# Side-chain changes in a minibinder for a bacterial DUF4253 protein

The target is a bacterial DUF4253 domain-containing protein.

Target sequence: MINLEVIKHYQTNGINCDVTTKDVINKLQDWDRRFGVTISDVEHDQVTVYFQTLPDNLQELAIEIYDFCPDVIDQGYGCMDDMLSMMSESSQEINEEIRALLEGVDMDNPDFGLQILANVLKIEQKVSLWWD

Starting binder: DRFFAELFRLMAELYRAFPARERDSDEPDEFLEHALERLRELLERMRRRGRFKYFYQLFEQLLEAFREFIRERRRRR

Modelled complex:
């Protein structure tokens, strides 16, 4: 059973996205039942979630994460096309770690950010959530 | 605040000043150095939050590329 006293202490929420502290607690309890989770880096507007197991369909989990915490894509992996364009215009090559995130990702697909998130979940078995 | 929105806006301002293909910017070197210092400050805030690991790496690489571009520009003037 996950200990969520730290979430209650910080009153972690995404009120700008209509995500209350209760919504955060309920989501983490649901993920703990389904996957086994631990958490870290808890503040008022952020939490990092570690998954002990992952589902076979990582795209579905990525969509679930996006629905719960839009900034993971909207201020995160959904901006990778702009970032790669800037790297290319500056004649900068990306390193092996970044290439691993992009494995199998179609950057012309509008859902590329979700594909990258699925790869991050596979590689790191965690996701950092935040709401601004 | 939306850190990425501000960071991308500042990067776009830098790219408009020094497009790789055109090289006809009139912006003074002091303005560009000031913009780079602001970018460094934003990247430091991003680093302290920890959740932008991959983007932080890419932005630092771009920052160094812009600094090298300014050094090259100064050598030619």
């Amino acid at each position: 059973m996950i200990n969520l006293e730290v979430i209650k202490h910080y009153q972690t929420n995404g009120i700008n996205c209509d995500v209350t502290t209760k919504d955060v607690i309920n989501k983490l309890q649901d993920w703990d039942r389904r996957f086994g989770v631990t958490i870290s880096d808890v503040e008022h507007d952020q939490v990092t979630v570690y998954f002990q197991t992952l589902p076979d369909n990582l795209q579905e989990l990525a969509i679930e994460i996006y629905d719960f915490c839009p900034d993971v894509i909207d201020q995160g992996y959904g901006c990778m096309d702009d970032m790669l364009s800037m790297m290319s215009e500056s004649s900068q090559e990306i390193n092996e770690e970044i290439r691993a995130l992009l494995e199998g990702v179609d950057m012309d697909n509008p859902d590329f950010g979700l594909q990258i998130l699925a790869n991050v979940l596979k590689i790191e078995q965690k996701v950092s959530l935040w709401w601004d | 605040d939306r850190f990425f929105a501000e960071l991308f806006r500042l990067m776009a301002e830098l790219y408009r000043a020094f497009p790789a293909r055109e090289r006809d910017s009139d912006e003074p070197d002091e303005f560009l150095e000031h913009a780079l210092e602001r970018l460094r400050e934003l990247l430091e805030r991003m680093r302290r939050r920890g959740r932008f690991k991959y983007f932080y790496q890419l932005f630092e690489q771009l920052l160094e590329a812009f600094r090298e571009f300014i050094r090259e520009r100064r050598r030619r003037r």

All structures and binding changes here come from a computer model's assessment of predicted interfaces, not from measurements.

Step 1. Leu58Asn and Gln61Leu alter the binder's third helix. Leu58 rests on the target's Met83 and Met87, while Gln61 touches Met87 and hydrogen-bonds to Gln92 and the Glu93 backbone. Applied to this binder, the pair is predicted to be highly detrimental to binding. No reliable pose emerges. Putting a polar group against methionines and removing hydrogen bonds could both be costly, so the starting binder remains the working design.

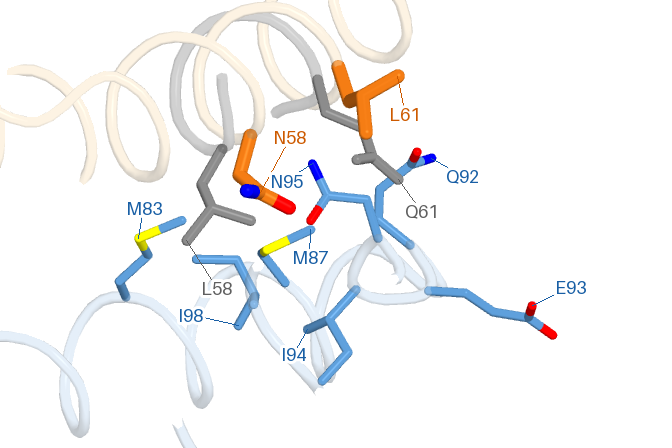
Leu58Asn and Gln61Leu near the target's Met83, Met87 and Gln92, with old side chains gray, new ones orange and target residues blue. In every panel, a dashed line is a polar contact in that particular model; the text counts only contacts that most of the models share.

Step 2. Next come Asp1Ser and Phe8Met. Asp1 grazes the target's Asp132, and Phe8, in the first helix, lies against Cys79, Asp82, Met83 and Met86. With both engineered in, the target is expected to find the binder a tighter partner. Ser1 still only grazes Asp132, and Met8 keeps all but Cys79. Less negative charge near Asp132 may help, as may methionine's flexibility. Both join the working design.

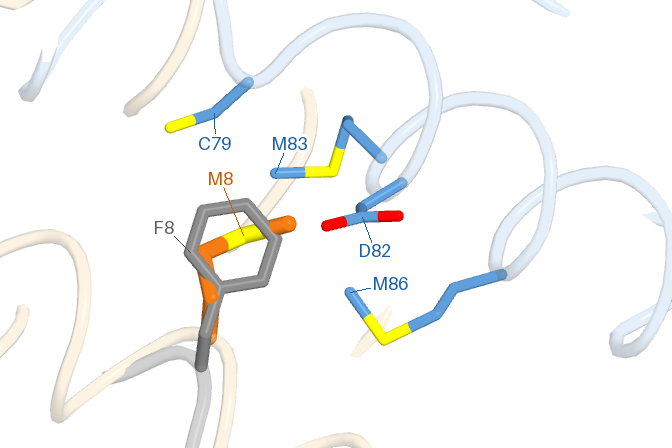
Phe8Met beside the target's Cys79, Asp82, Met83 and Met86.

Step 3. Met8Leu and Ala65Val replace residues touching the target's Asp82, Met83 and Met86, and its Gln92, respectively. Relative to the working design, they seem to disfavor complex formation in the model. Val65 adds the target's Ser90, but Leu8 reaches only Cys79 and Met83, and the binder's Leu58 loses Met80 and Ile98. The lost packing probably outweighs the gains, and neither is kept.

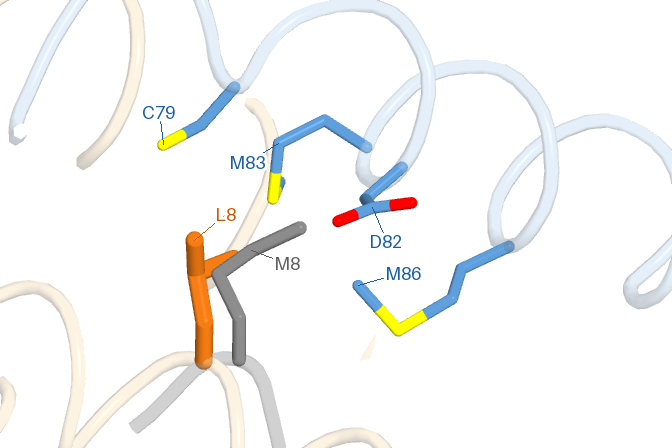
Met8Leu with the target's Cys79, Asp82, Met83 and Met86.

Step 4. Tyr54Leu removes a ring that nestles against the target's Glu97, Ile98, Leu101 and Glu124, hydrogen-bonding to the last. The replacement is predicted to be detrimental to binding and is dropped. The model cannot place the binder with confidence. Leucine has neither the ring's reach nor its hydroxyl, and this partly greasy, partly acidic site likely suits both.

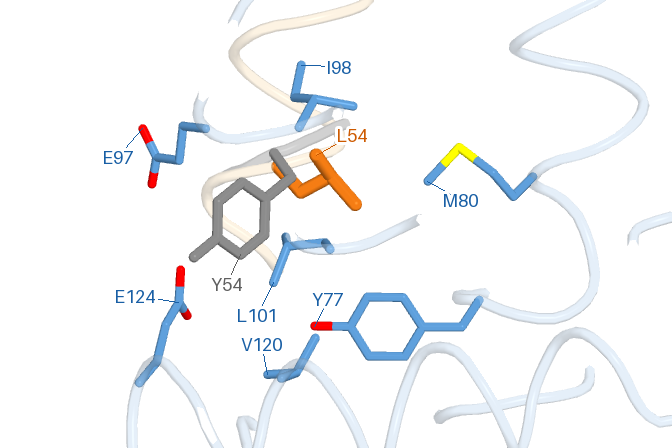
Tyr54Leu among the target's Glu97, Ile98, Leu101 and Glu124.

Step 5. Met8Phe restores the original ring where methionine meets the target's Asp82, Met83 and Met86, while Phe55Gln replaces a ring against Gly76, Tyr77, Met80 and Met83. The target is expected to find this version a looser partner. Phe8 regains Cys79, but Gln55 holds only Met83, and the binder's Leu58 loses Met80. Glutamine probably fills this hydrophobic patch poorly, though Phe8 may share the cost. Both are discarded.

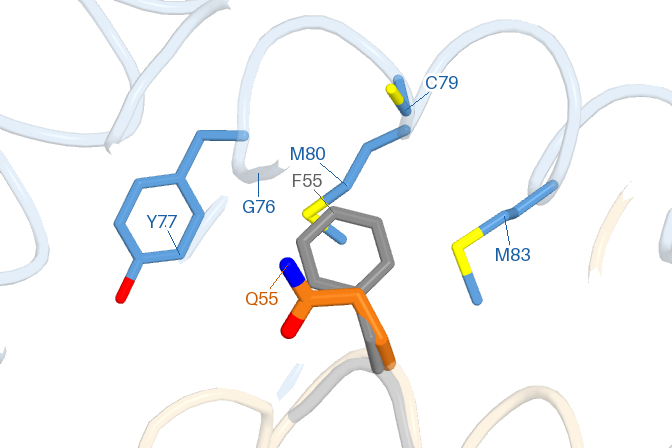
Phe55Gln near the target's Gly76, Tyr77, Met80 and Met83.

Step 6. Phe3Leu comes with Leu62Trp. The Phe3 backbone hydrogen-bonds to the target's Asp132, and Leu62 covers Met86 and Met87. Together they seem to disfavor the modelled complex and are not kept. Leu3 merely brushes Asp132, and Trp62 trades Met86 for a hydrogen bond to Ser90. The binder's Met8 also loses Met83 and Met86, suggesting that the bulky indole disturbs neighboring packing.

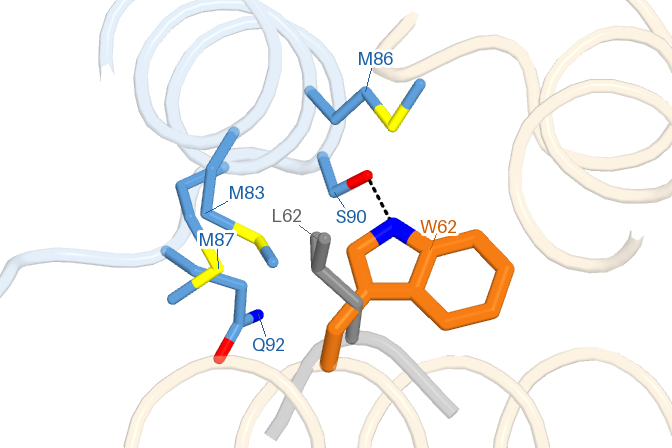
Leu62Trp beside the target's Met86, Met87 and Ser90.

Step 7. Met8His, on its own, changes the side chain spanning the target's Asp82, Met83 and Met86. It is predicted to be detrimental to binding. His8 touches only Cys79, and a shorter, polar side chain is probably poor cover for the methionines. Met8 stays.

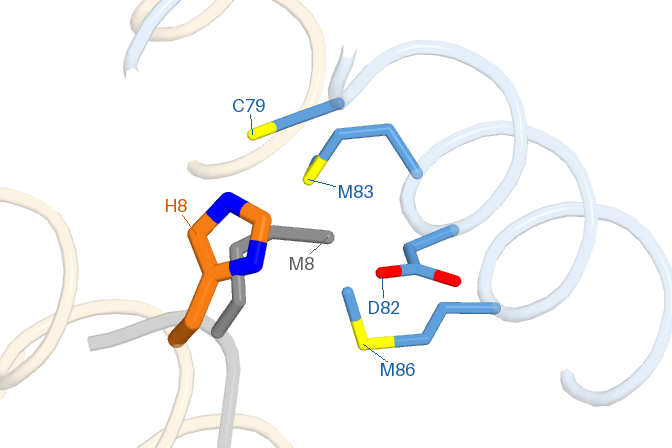
Met8His with the target's Cys79, Asp82, Met83 and Met86.

Step 8. Phe4Trp accompanies Leu62Met. Phe4 leans on the target's Gln75 and Cys79, with a backbone hydrogen bond to Gln75, and Leu62 sits on Met86 and Met87. With these engineered in, the target is expected to find a much looser partner. No trustworthy pose remains to show why. Both replacements preserve hydrophobicity, so shape may be the problem. Neither goes forward.

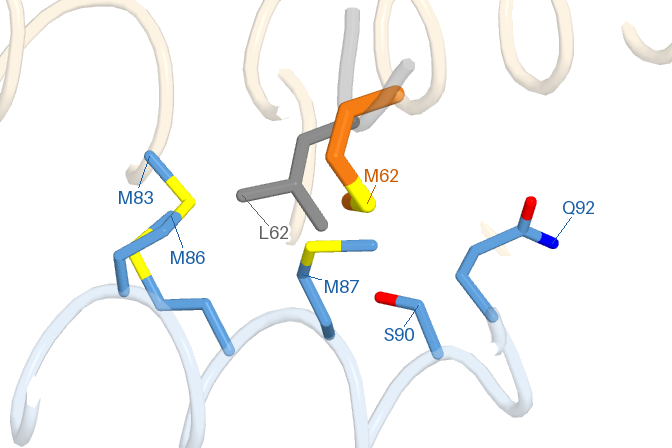
Leu62Met near the target's Met83, Met86 and Met87.

Step 9. Ala5Phe and Tyr15Ile both lie in the first helix. Ala5 hardly reaches the target's Gln75, and in the working design Tyr15 rests on Glu89. The pair seems to favor complex formation in the model and is adopted. Phe5 lies against Asp74 and Gln75, while Ile15 settles on Met86. The larger ring and the new hydrophobic pairing could each contribute.

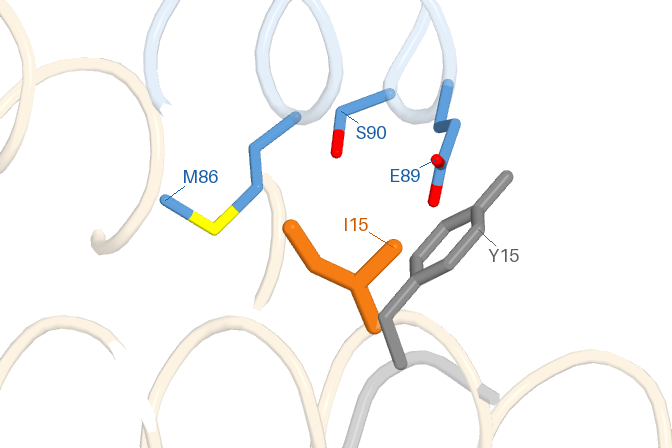
Tyr15Ile with the target's Met86, Glu89 and Ser90.

Step 10. Phe3His and Phe4Arg replace neighbors whose backbones bond to the target's Asp132 and Gln75, respectively; Phe4 also contacts Cys79. They are predicted to be strongly detrimental to binding. Arg4 forms a salt bridge with Asp132, but both backbone bonds vanish, and the binder's Met8 slips off Asp82 and Met83. The new charge pair apparently cannot repay those losses, so both phenylalanines stay.

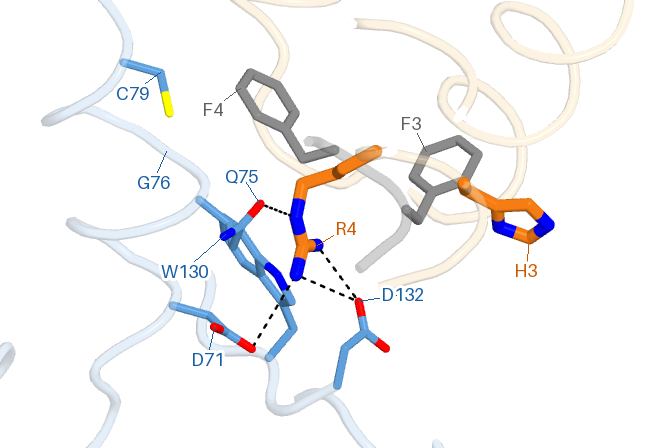
Phe3His and Phe4Arg near the target's Gln75, Cys79 and Asp132.

Step 11. Phe52Ile changes a loop residue that rests on the target's Trp130. The target is expected to find the binder an essentially unchanged partner. Ile52 keeps Trp130 and adds Gly76 and Tyr77, but the backbone hydrogen bonds from binder residues 3 and 4 disappear. Gains and losses may cancel, and Phe52 is retained.

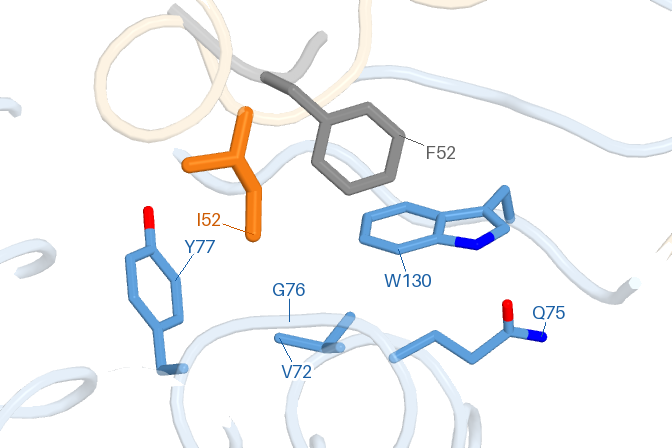
Phe52Ile beside the target's Gly76, Tyr77 and Trp130.

Step 12. Lys53Arg and Ala65Thr sit in the third helix, where Lys53 forms salt bridges with the target's Glu97 and Glu124, and Ala65 touches Gln92. They seem to leave modelled complex formation about the same. Arg53 preserves the bridges, and Thr65 adds a hydrogen bond to Gln92, which may be worth little if water could supply it instead. The working design stands.

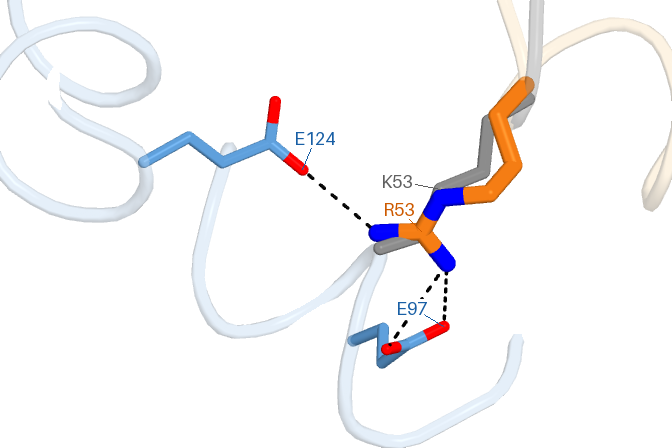
Lys53Arg with the target's Glu97 and Glu124.

Step 13. Arg2Asn is paired with Phe59Tyr. Arg2 forms a salt bridge with the target's Asp71 and touches Gln75, while Phe59 contacts Met83. The pair is predicted to be very detrimental to binding and is set aside. Asn2 hydrogen-bonds to Gln75, but the salt bridge goes, along with the backbone bonds of binder residues 3 and 4. Tyr59 still meets Met83. A loosened N-terminus is a plausible cause, though the added hydroxyl may also matter.

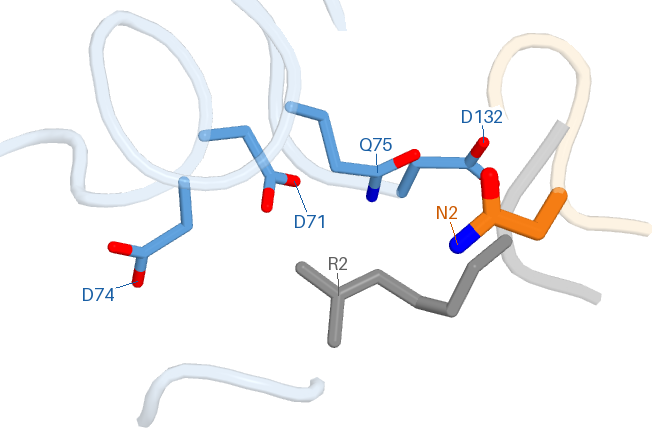
Arg2Asn near the target's Asp71, Gln75 and Asp132.

Step 14. Phe4Glu and Phe5Tyr change the rings on the target's Gln75 and Cys79, and on its Asp74 and Gln75, respectively. The target is expected to find this a far looser partner. Glu4 lands near Asp132, and Tyr5 makes no lasting contact. Charge repulsion probably compounds the lost packing, and neither is kept.

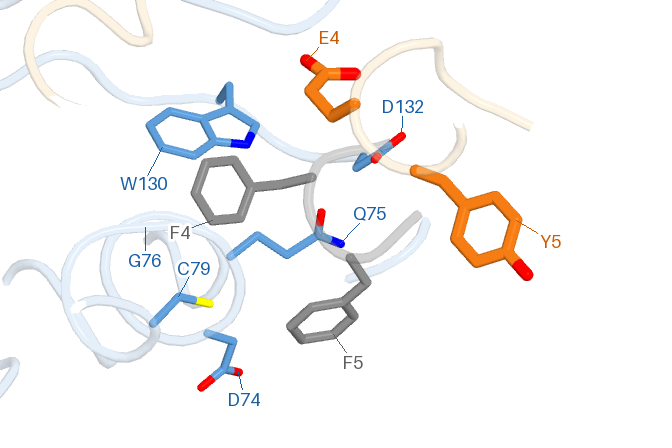
Phe4Glu and Phe5Tyr with the target's Asp74, Gln75, Cys79 and Asp132.

Step 15. Phe4Tyr comes with Arg51Lys. Phe4 contacts the target's Gln75 and Cys79, while the loop residue Arg51 hydrogen-bonds to Gln46 and lies on Trp130. These seem to disfavor the modelled complex. Both hydrogen bonds survive, but Tyr4 exchanges Cys79 for Trp130, and Lys51 leaves Trp130 for Ser128. Arginine's flat guanidinium may suit tryptophan better, although the two effects cannot be separated. Both are dropped.

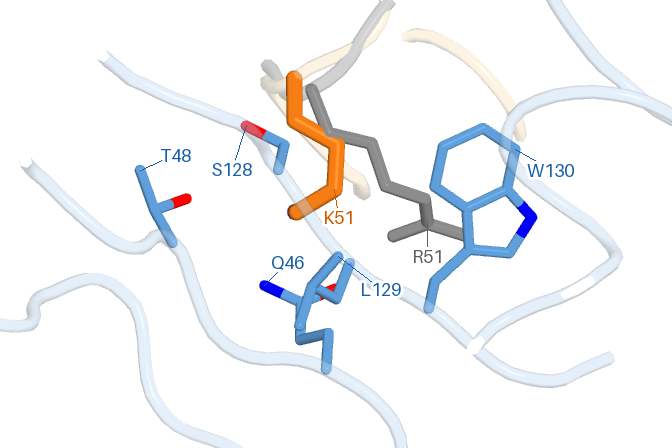
Arg51Lys beside the target's Gln46, Ser128 and Trp130.

Step 16. Phe4Glu returns, now with Phe52Gln, removing rings from the target's Gln75 and Cys79 and from its Trp130. The combination is predicted to be severely detrimental to binding and is discarded. Gln52 touches Tyr77 and Trp130, while Glu4 again sits near Asp132. The echo of step 14 points toward the glutamate, though it is never tested alone.

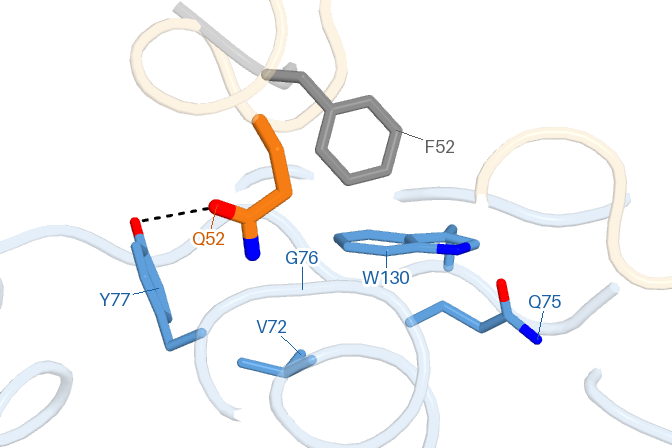
Phe52Gln near the target's Tyr77 and Trp130.

Step 17. Arg2His and Ile15Leu replace the binder's salt bridge partner for the target's Asp71 and one of its contacts with Met86. The target is expected to find the result a looser partner. Leu15 keeps Met86, while His2 hydrogen-bonds to Gln75 without bridging to Asp71. As in step 13, the lost charge pair is a likely contributor. Neither is retained.

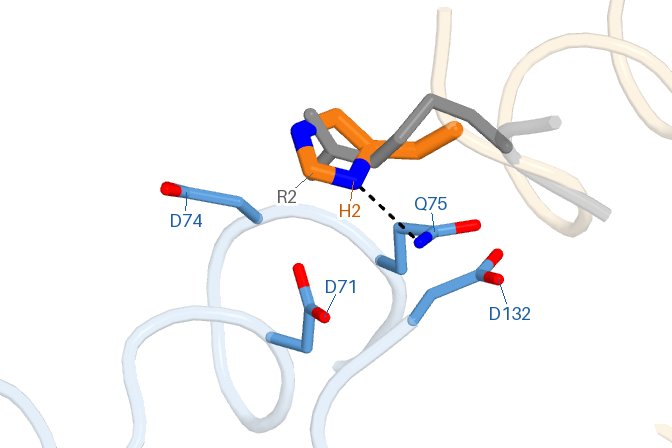
Arg2His with the target's Asp71 and Gln75.

Step 18. Ala12Lys lengthens a first-helix residue that only skims the target's Met86. Relative to the working design, it seems to favor complex formation in the model and is adopted. Lys12 lies along Met86 and Asp82 and forms a salt bridge with the latter, while the binder's Arg16 gains a hydrogen bond to Ser85. Lysine's greasy stem and charged tip appear well matched to a methionine beside an acid.

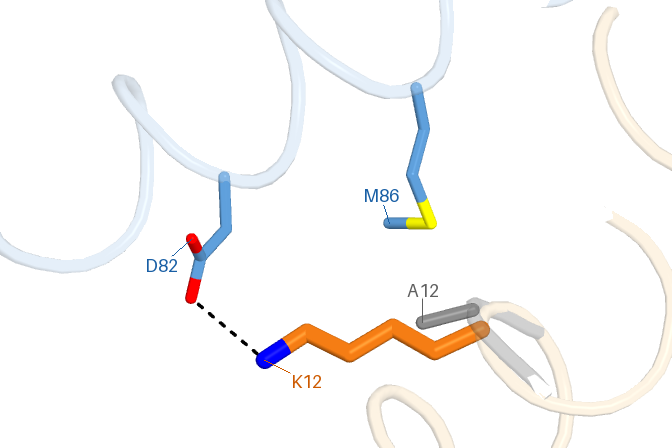
Ala12Lys beside the target's Asp82 and Met86.

The best design overall carries Asp1Ser, Ala5Phe, Phe8Met, Ala12Lys and Tyr15Ile. It has a confidently modelled interface and is predicted to bind far better than the starting binder.

Final binder: SRFFFELMRLMKELIRAFPARERDSDEPDEFLEHALERLRELLERMRRRGRFKYFYQLFEQLLEAFREFIRERRRRR

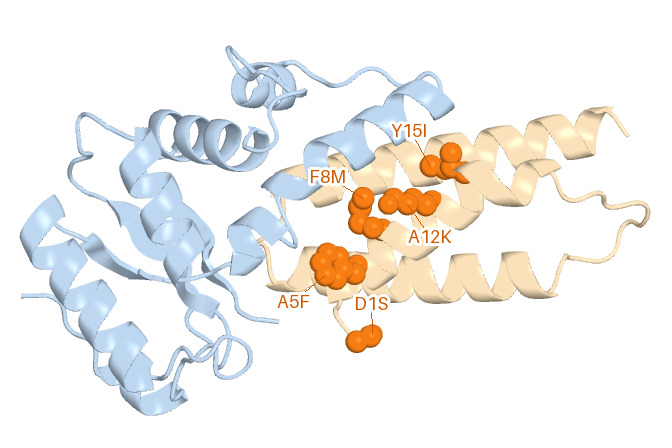
The final complex, with the target pale blue, the binder pale orange and side chains that differ from the start as orange spheres.

What does this target want? The predictions favor hydrophobic cover for its Met80, Met83, Met86 and Met87, supplied by the binder's Met8, Met11, Ile15, Phe55, Leu58, Phe59 and Leu62. They favor tyrosine at binder position 54, where ring and hydroxyl both find partners, and phenylalanines at 4 and 5, against the target's Gln75. The binder's Arg51 and a hydrophobic residue at 52 cover the target's Trp130, while Gln61 supplies hydrogen bonds around the target's Gln92.

Around that core, the predictions favor positive charges facing the target's acids: Lys12 at Asp82, lysine or arginine at 53 for Glu97 and Glu124, and probably Arg2 near Asp71. They argue against an acid near the target's Asp132, polar side chains at binder positions 8, 55 and 58, and extra bulk at 4 or 62. The evidence is most direct for positions 8, 12 and 54, since most other preferences rest on paired replacements or modelled contacts alone.